A binder for this small secreted protein from Pseudonocardia faces a mixed surface. Greasy helical side chains need to be shielded from water, while polar loops and charged residues nearby need either water or suitable partners.

Target: MRTRNSICTFAVLAALAAGCGDAAASEDTVAWTNGVCGALSGFTRAASTGPQVDSANPAASVEGVRSYLGSTSEEVQRSLSALDAVGPSPVEGGDQYVARLEEALQSIRSGFESARAQLATVDTSNPAALATAFPTAVAPLQELQGLPDPTEGLRENDELRTAAEQAPACRDLRSTGTPTG

Starting binder, a 70-residue minibinder with two helices: DRDRDRDRRRREYKKRLKKMRKKAKDLQKKLVKLMNSPHSDPEEIVKKALELLLDVIEVNPEQISLMNAI

Computed backbone of the complex, before any changes:
Amino acid sequence: MRTRNSICTFAVLAALAAGCGDAAASEDTVAWTNGVCGALSGFTRAASTGPQVDSANPAASVEGVRSYLGSTSEEVQRSLSALDAVGPSPVEGGDQYVARLEEALQSIRSGFESARAQLATVDTSNPAALATAFPTAVAPLQELQGLPDPTEGLRENDELRTAAEQAPACRDLRSTGTPTG
Amino acid sequence: DRDRDRDRRRREYKKRLKKMRKKAKDLQKKLVKLMNSPHSDPEEIVKKALELLLDVIEVNPEQISLMNAI
């Protein structure tokens, strides 16, 4: 069955070919899903890069951490704008999924900006100030560990799963998720 | 096939997140003990706090990267 695509290619069966797949995703669902995954690409790349730090020189690491928090926050904002542009979902529950994803992204941006602000006021020539600033910056980031899993409502949506396997931007996200160091 | 691979990736992401959160929680406890110690070395506090900050930073992008596991 799965190795026989000739049924789907017969001209007389063109309408039947549209209905001959397994749990197939419509082209609208694939396109929408591709837009959602594409909206995350810049954020995922920035986050996977990580901050440029020197653990032997924490004073020099402040700028690397601040720069990472700022640039990743900017990518989150671009992701939010792109998600607004994908439009209504063609699948049941898709709009709720996007809303959860946006909520998580907004929380991450808020926490990253708060942590960046805490590091903006530190006197890096003062070791005691550094010893206070880094733990203080961790607090807003630590609060983000309670964020709900944005995919929680999607585990039973077979059409969306199929669309994510087909969408090029979703494949690209899966590749970016591989740790590089 | 595809469904088994996707479910495996999801389980692996969730396990990784759980380990990362536990690591961050354990580091936070150690940092708090160090900061409350009357003779703690400020350099050690800063290094531990930077380590914790880096770990916590990594958890949040991984939560969003669960899109890979749709």

All structures and binding changes here are computational predictions, not observations. Each mutant alters the binder and is compared with the current lead, initially the starting design.

Problem: Up, down or flat: where does predicted binding go with arginine in place of Asp3 and histidine in place of Lys14?

Solution: Up. On the first helix, Asp3 has no steady partner, whereas Arg3 forms a salt bridge with the target's Asp158. Lys14 sits near the target's like-charged Arg155, while the mostly neutral His14 only grazes target Asp149. Either the new attraction or the relieved repulsion could be responsible. This mutant becomes the current lead.

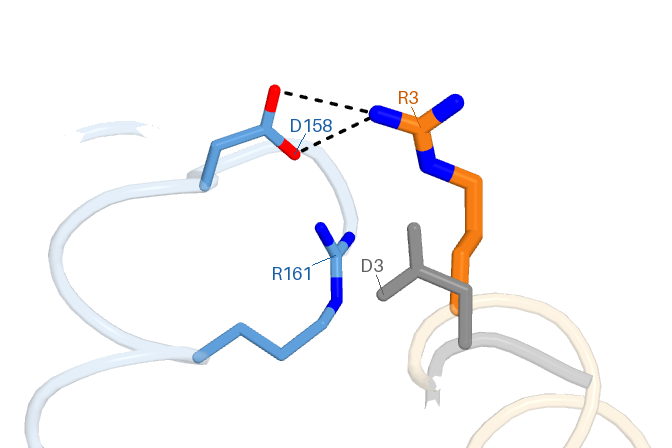
Arginine in place of Asp3 near Asp158 and Arg161, with the old side chain gray, the new one orange and target residues blue. Here and below, any dashes link polar atoms that lie close in one sampled model; the text goes by what most predictions agree on, which may be fewer bonds.

Problem: What is the predicted verdict on tyrosine in place of Leu50?

Solution: Unfavorable: much weaker binding. Leu50, on the second helix, rests against the target's Ser55 and Phe134. Tyrosine keeps Ser55 but trades Phe134 for Val53, and the binder's Val56 and Ile70 also lose contacts. The rigid ring probably fits poorly here.

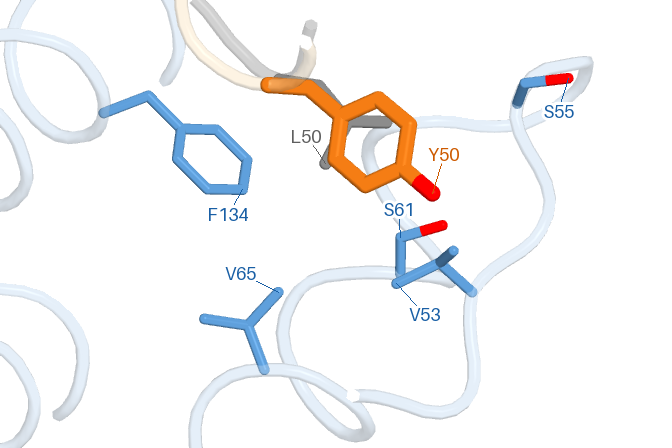
Tyrosine in place of Leu50, with target Val53, Ser55 and Phe134.

Problem: Is asparagine in place of Ile70 predicted to compromise binding?

Solution: Yes, severely. Ile70, the binder's last residue, lies against the target's Leu160. The mutant cannot be placed reliably on the target, perhaps because an amide is a poor substitute for that hydrophobic contact.

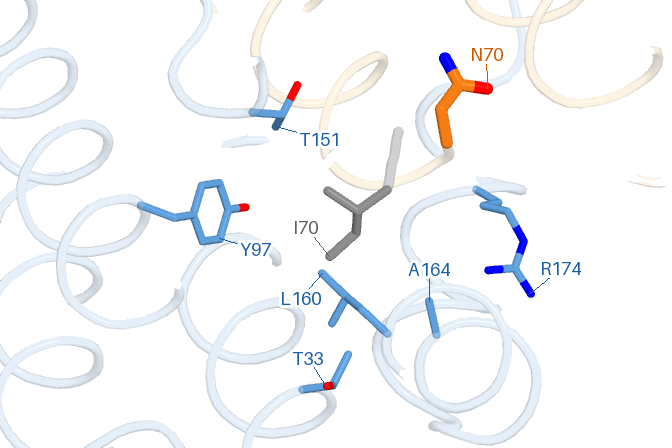
Asparagine in place of Ile70, overlaid on the lead's pose, with target Tyr97, Leu160 and Ala164.

Problem: Does alanine in place of Pro42 strengthen predicted binding?

Solution: No, it gets much weaker. Pro42 sits at the start of the second helix, touching the target's Pro127 and Ala128. With alanine, the model finds no dependable binding arrangement. Proline's ring may both supply contact and shape the start of the helix.

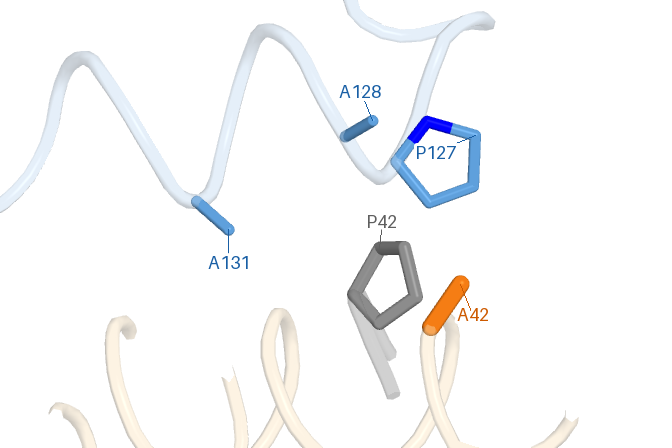
Alanine in place of Pro42, with target Pro127, Ala128 and Ala131.

Problem: Is the target expected to be bound less tightly with glutamate in place of Ile70?

Solution: Yes, far less tightly. The mutation puts a charge where isoleucine meets the target's Leu160, and the complex becomes uncertain. Together with the asparagine result, this suggests that the position needs a nonpolar side chain.

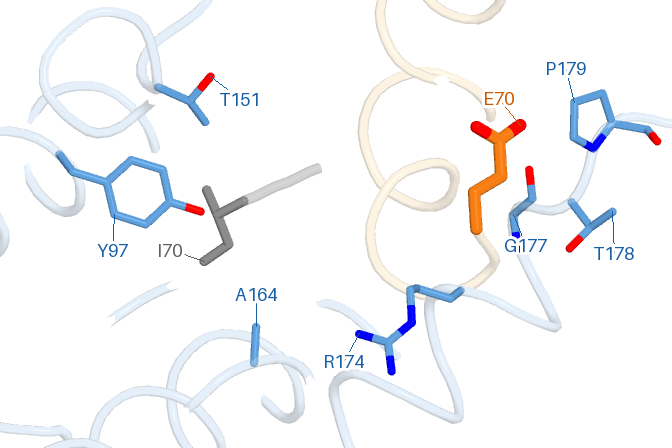
Glutamate in place of Ile70, overlaid on the lead's pose, with target Tyr97, Thr151 and Arg174.

Problem: A quick check on serine in place of Asn60: predicted gain, loss or wash?

Solution: A wash. Asn60, late in the second helix, touches the target's Phe112, while serine touches Ile108 instead. Both are small polar residues among hydrophobic neighbors, which may explain the tie. The lead keeps Asn60.

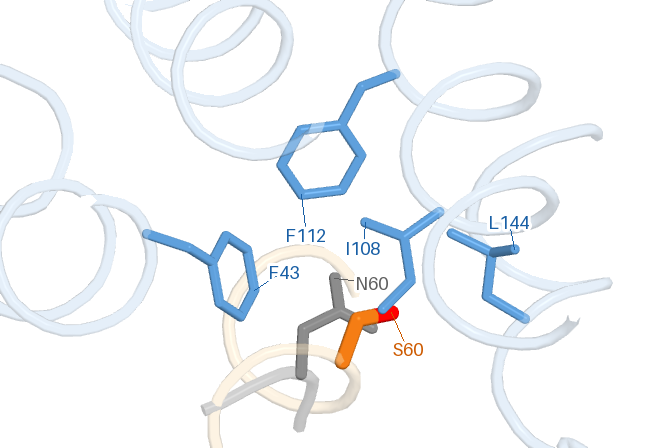
Serine in place of Asn60, with target Phe43, Ile108, Phe112 and Leu144.

Problem: With asparagine in place of Gln28 and methionine in place of Leu54, is predicted binding up, down or flat?

Solution: Sharply down. On the first helix, Gln28 leans on the target's Gln142, and asparagine hydrogen-bonds to it. On the second, Leu54 covers target Pro51 and Val53, but methionine reaches only Pro51. The binder's Arg21 also loses its hydrogen bond to the target's Gln145 backbone. These losses seem to outweigh the gains, though neither mutation can be singled out.

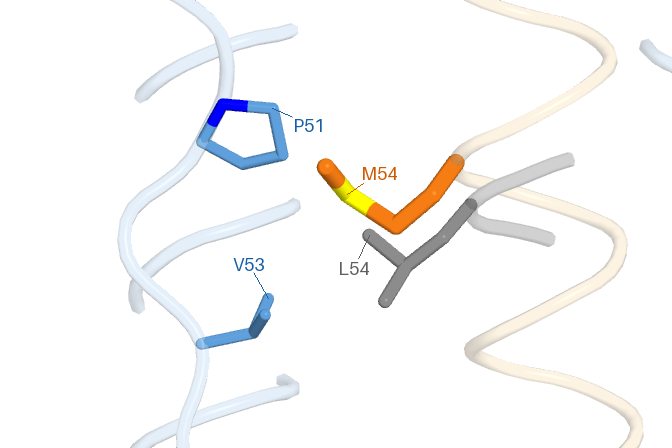
Methionine in place of Leu54, with target Pro51 and Val53.

Problem: What is the computed verdict on arginine in place of His14 and isoleucine in place of Leu66?

Solution: Unfavorable: weaker binding. Near the binder's end, Leu66 only brushes the target's Thr151, while isoleucine settles against target Tyr97. Arg14, however, restores a positive charge beside the target's Arg155. Repulsion is a plausible cause, but it is not tested alone.

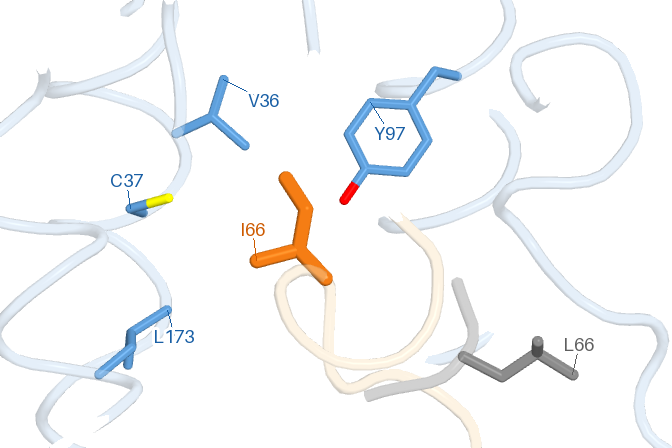
Isoleucine in place of Leu66, with the lead overlaid on the mutant's pose and target Tyr97 and Leu173 nearby.

Problem: Are histidine in place of Arg16 and phenylalanine in place of Leu54 predicted to compromise binding?

Solution: Yes, badly, and no reliable complex emerges. Arg16, on the first helix, has no steady target contact to lose. Leu54 does, and an aromatic ring may fit poorly against the target's Pro51 and Val53. Either mutation could still contribute.

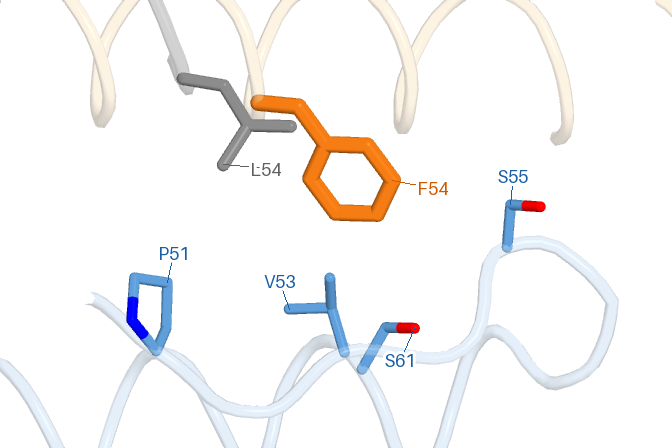
Phenylalanine in place of Leu54, with target Pro51, Val53, Ser55 and Ser61.

Problem: Do asparagine in place of Leu31 and alanine in place of Pro42 strengthen modelled binding?

Solution: No, it becomes far weaker, with no trustworthy placement. Leu31, on the first helix, makes only glancing contact with the target's Pro135. Ala42 already causes a large drop alone, so little can be learned about Asn31.

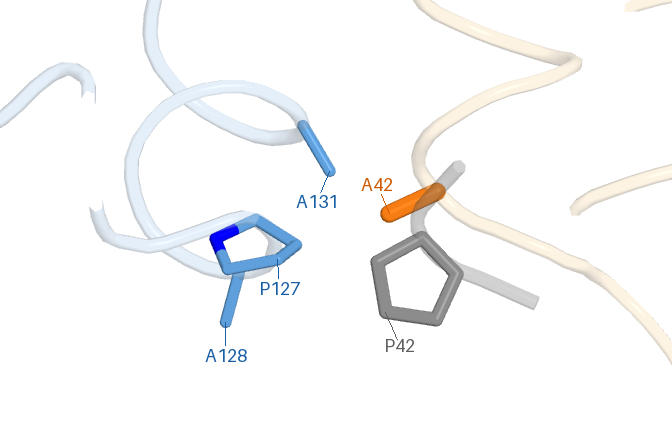
Alanine in place of Pro42, overlaid on the lead's pose, with target Pro127, Ala128 and Ala131.

Problem: Will the target be held less tightly in the model with glutamate in place of Arg16 and lysine in place of Arg21?

Solution: Yes, much less tightly, and the binder's position is uncertain. Arg21, on the first helix, lies against the target's Gln145 and hydrogen-bonds to its backbone. Lysine keeps the charge but has less reach and fewer ways to donate hydrogen bonds. Arg16 has no steady partner, yet reversing its charge could matter too.

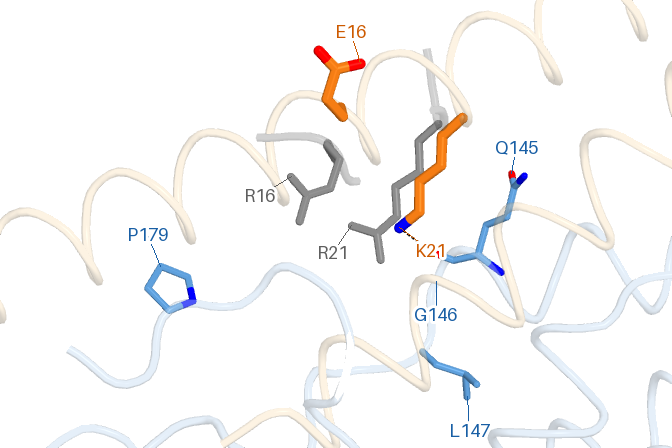
Lysine in place of Arg21 and glutamate in place of Arg16, with target Gln145, Gly146 and Pro179.

Problem: Is leucine in place of Ala49 a predicted gain, loss or wash?

Solution: A large loss. Ala49, on the second helix, nestles against the target's Phe134 and Pro135. Leucine yields no convincing complex, probably because it is too bulky for so close an approach.

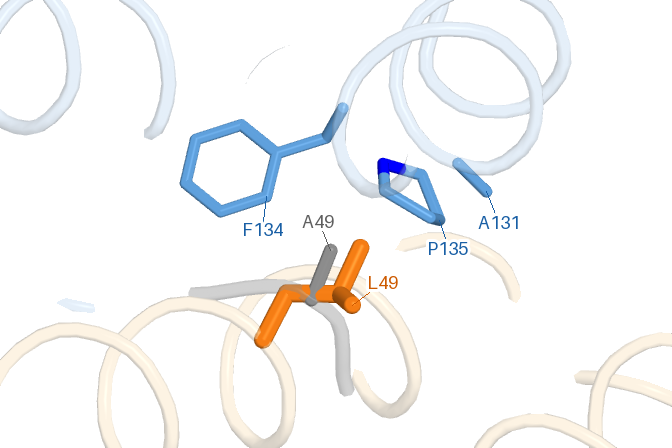
Leucine in place of Ala49, with target Ala131, Phe134 and Pro135.

Problem: Up, down or flat: how does modelled binding respond to phenylalanine in place of Pro42 and isoleucine in place of Leu53?

Solution: Far down, with no reliable placement. The ring that meets target Pro127 and Ala128 is replaced again. Leu53, midway along the second helix, contacts the target's Val65, Val138 and Leu141, and isoleucine branches closer to the backbone, which may spoil that fit. Their separate effects are unknown.

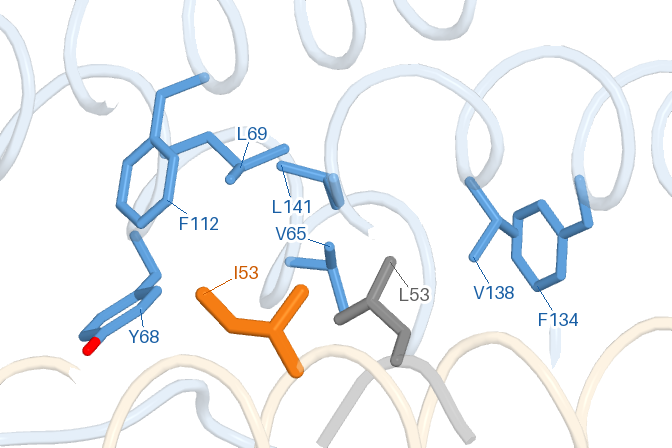
Isoleucine in place of Leu53, with target Val65, Phe134, Val138 and Leu141.

Problem: What verdict does the model give on serine in place of Ala49?

Solution: Favorable: stronger binding. Serine keeps alanine's contacts with the target's Phe134 and Pro135, so it apparently fits where leucine does not. Elsewhere, the binder's Pro61 meets target Phe43 and its Gln63 hydrogen-bonds to the backbone of target Gly146, while Arg21 loses its backbone bond. The local contacts do not explain the gain. This mutant becomes the current lead.

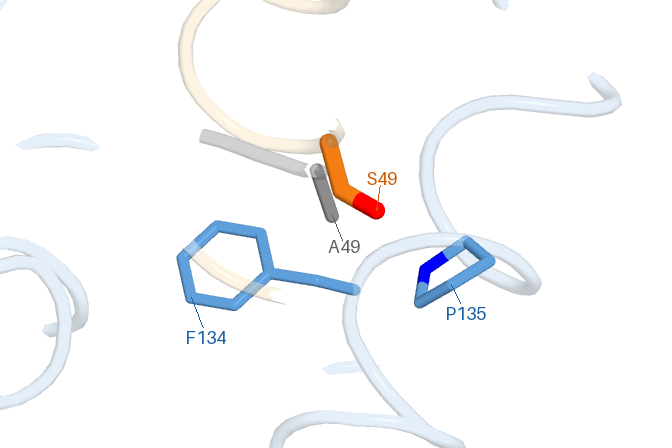
Serine in place of Ala49, with target Phe134 and Pro135.

Problem: Do methionine in place of Leu50 and aspartate in place of Leu54 compromise predicted binding?

Solution: Yes, they do. In this lead, Leu50 touches the target's Pro58, whereas methionine reaches Ser55, Ser61 and Phe134. The binder's new Asp54 loses target Val53 and only skims Pro51, and its Val46 and Leu52 also shed contacts. A charge on this nonpolar patch is a likely cost, though methionine may share the blame.

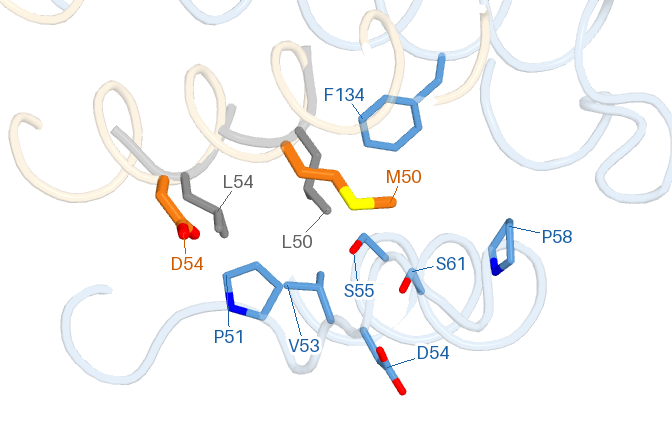
Methionine in place of Leu50 and aspartate in place of Leu54, with target Pro51, Val53, Pro58 and Phe134.

Problem: Is arginine in place of Asn68 expected to strengthen binding?

Solution: No, predicted binding gets weaker. Asn68, at the end of the second helix, has no steady partner. Arginine lies against the target's Leu173, Arg174 and Gly177 and hydrogen-bonds to the Gly177 backbone. However, the binder's Gln63 loses its backbone bonds to target Gly146 and Leu147. The new contacts may come at the expense of better ones.

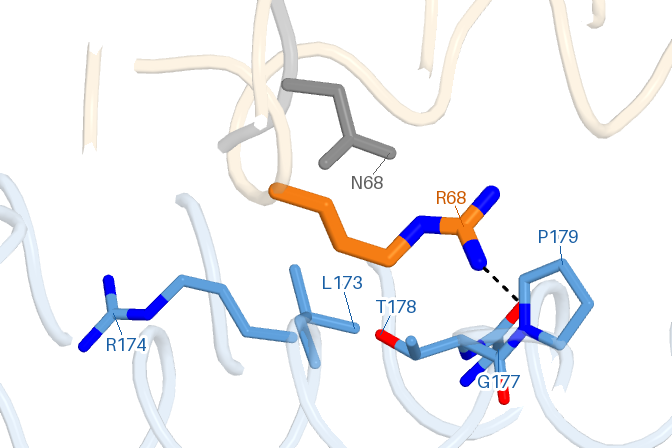
Arginine in place of Asn68, with target Leu173, Arg174 and Gly177.

Problem: Does the model bind the target less tightly with leucine in place of Pro42?

Solution: Yes, far less tightly. Leucine keeps proline's contact with the target's Pro127 and adds Ala128, but farther along, the binder's Leu50, Ile57 and Gln63 each lose a contact. Since alanine also fares badly here, proline's backbone geometry probably matters more than side-chain size.

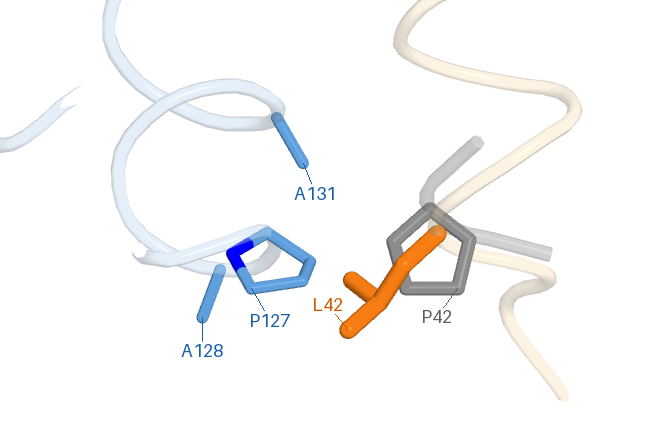
Leucine in place of Pro42, with target Pro127, Ala128 and Ala131.

Problem: Gain, loss or wash: what is predicted for methionine in place of Lys47 and isoleucine in place of Asn60?

Solution: A gain. On the second helix, Met47 keeps lysine's contact with the target's Pro58, without the charge. Asn60 touches target Ile108 and Leu144 in this lead, and isoleucine holds both while adding Phe112. Each mutation matches a nonpolar side chain to nonpolar neighbors, so either could explain the improvement. Both are carried forward.

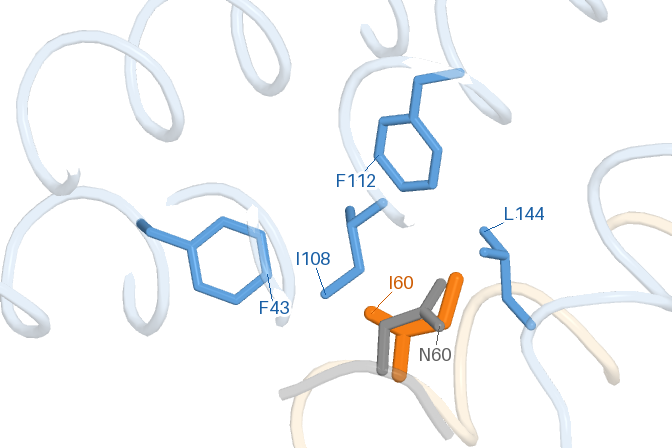
Isoleucine in place of Asn60, with target Phe43, Ile108, Phe112 and Leu144.

This last mutant is the best overall. It carries Arg3, His14, Met47, Ser49 and Ile60, has a confidently modelled interface, and is predicted to bind far better than the starting design.

Final binder: DRRRDRDRRRREYHKRLKKMRKKAKDLQKKLVKLMNSPHSDPEEIVMKSLELLLDVIEVIPEQISLMNAI

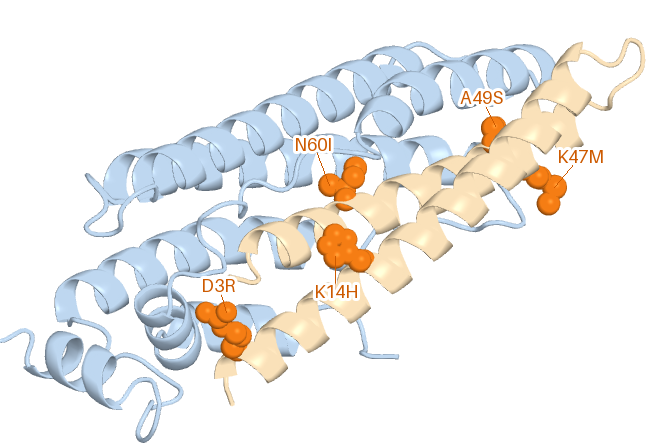
The final complex, with the target pale blue, the binder pale orange and side chains that differ from the start as orange spheres.

The predictions favor a largely hydrophobic second helix, with the binder's Val46, Leu50, Leu53, Leu54, Ile57 and Ile64 covering the target's nonpolar surface. They favor proline at binder position 42, a small side chain at 49 against target Phe134 and Pro135, and isoleucine at 70 against target Leu160. Nonpolar residues at 47 and 60 are supported as a pair.

Around that core, the predictions favor Arg3 near target Asp158 together with a mostly neutral residue at 14, and designs that keep Arg21 and Gln63 within reach of the target's backbone from Leu144 to Leu147. They weigh against replacing Pro42, bulk at 49, tyrosine at 50, arginine at 68 and polar residues at 70. Evidence from paired mutations also cautions against replacing Leu54 or putting a positive charge at 14.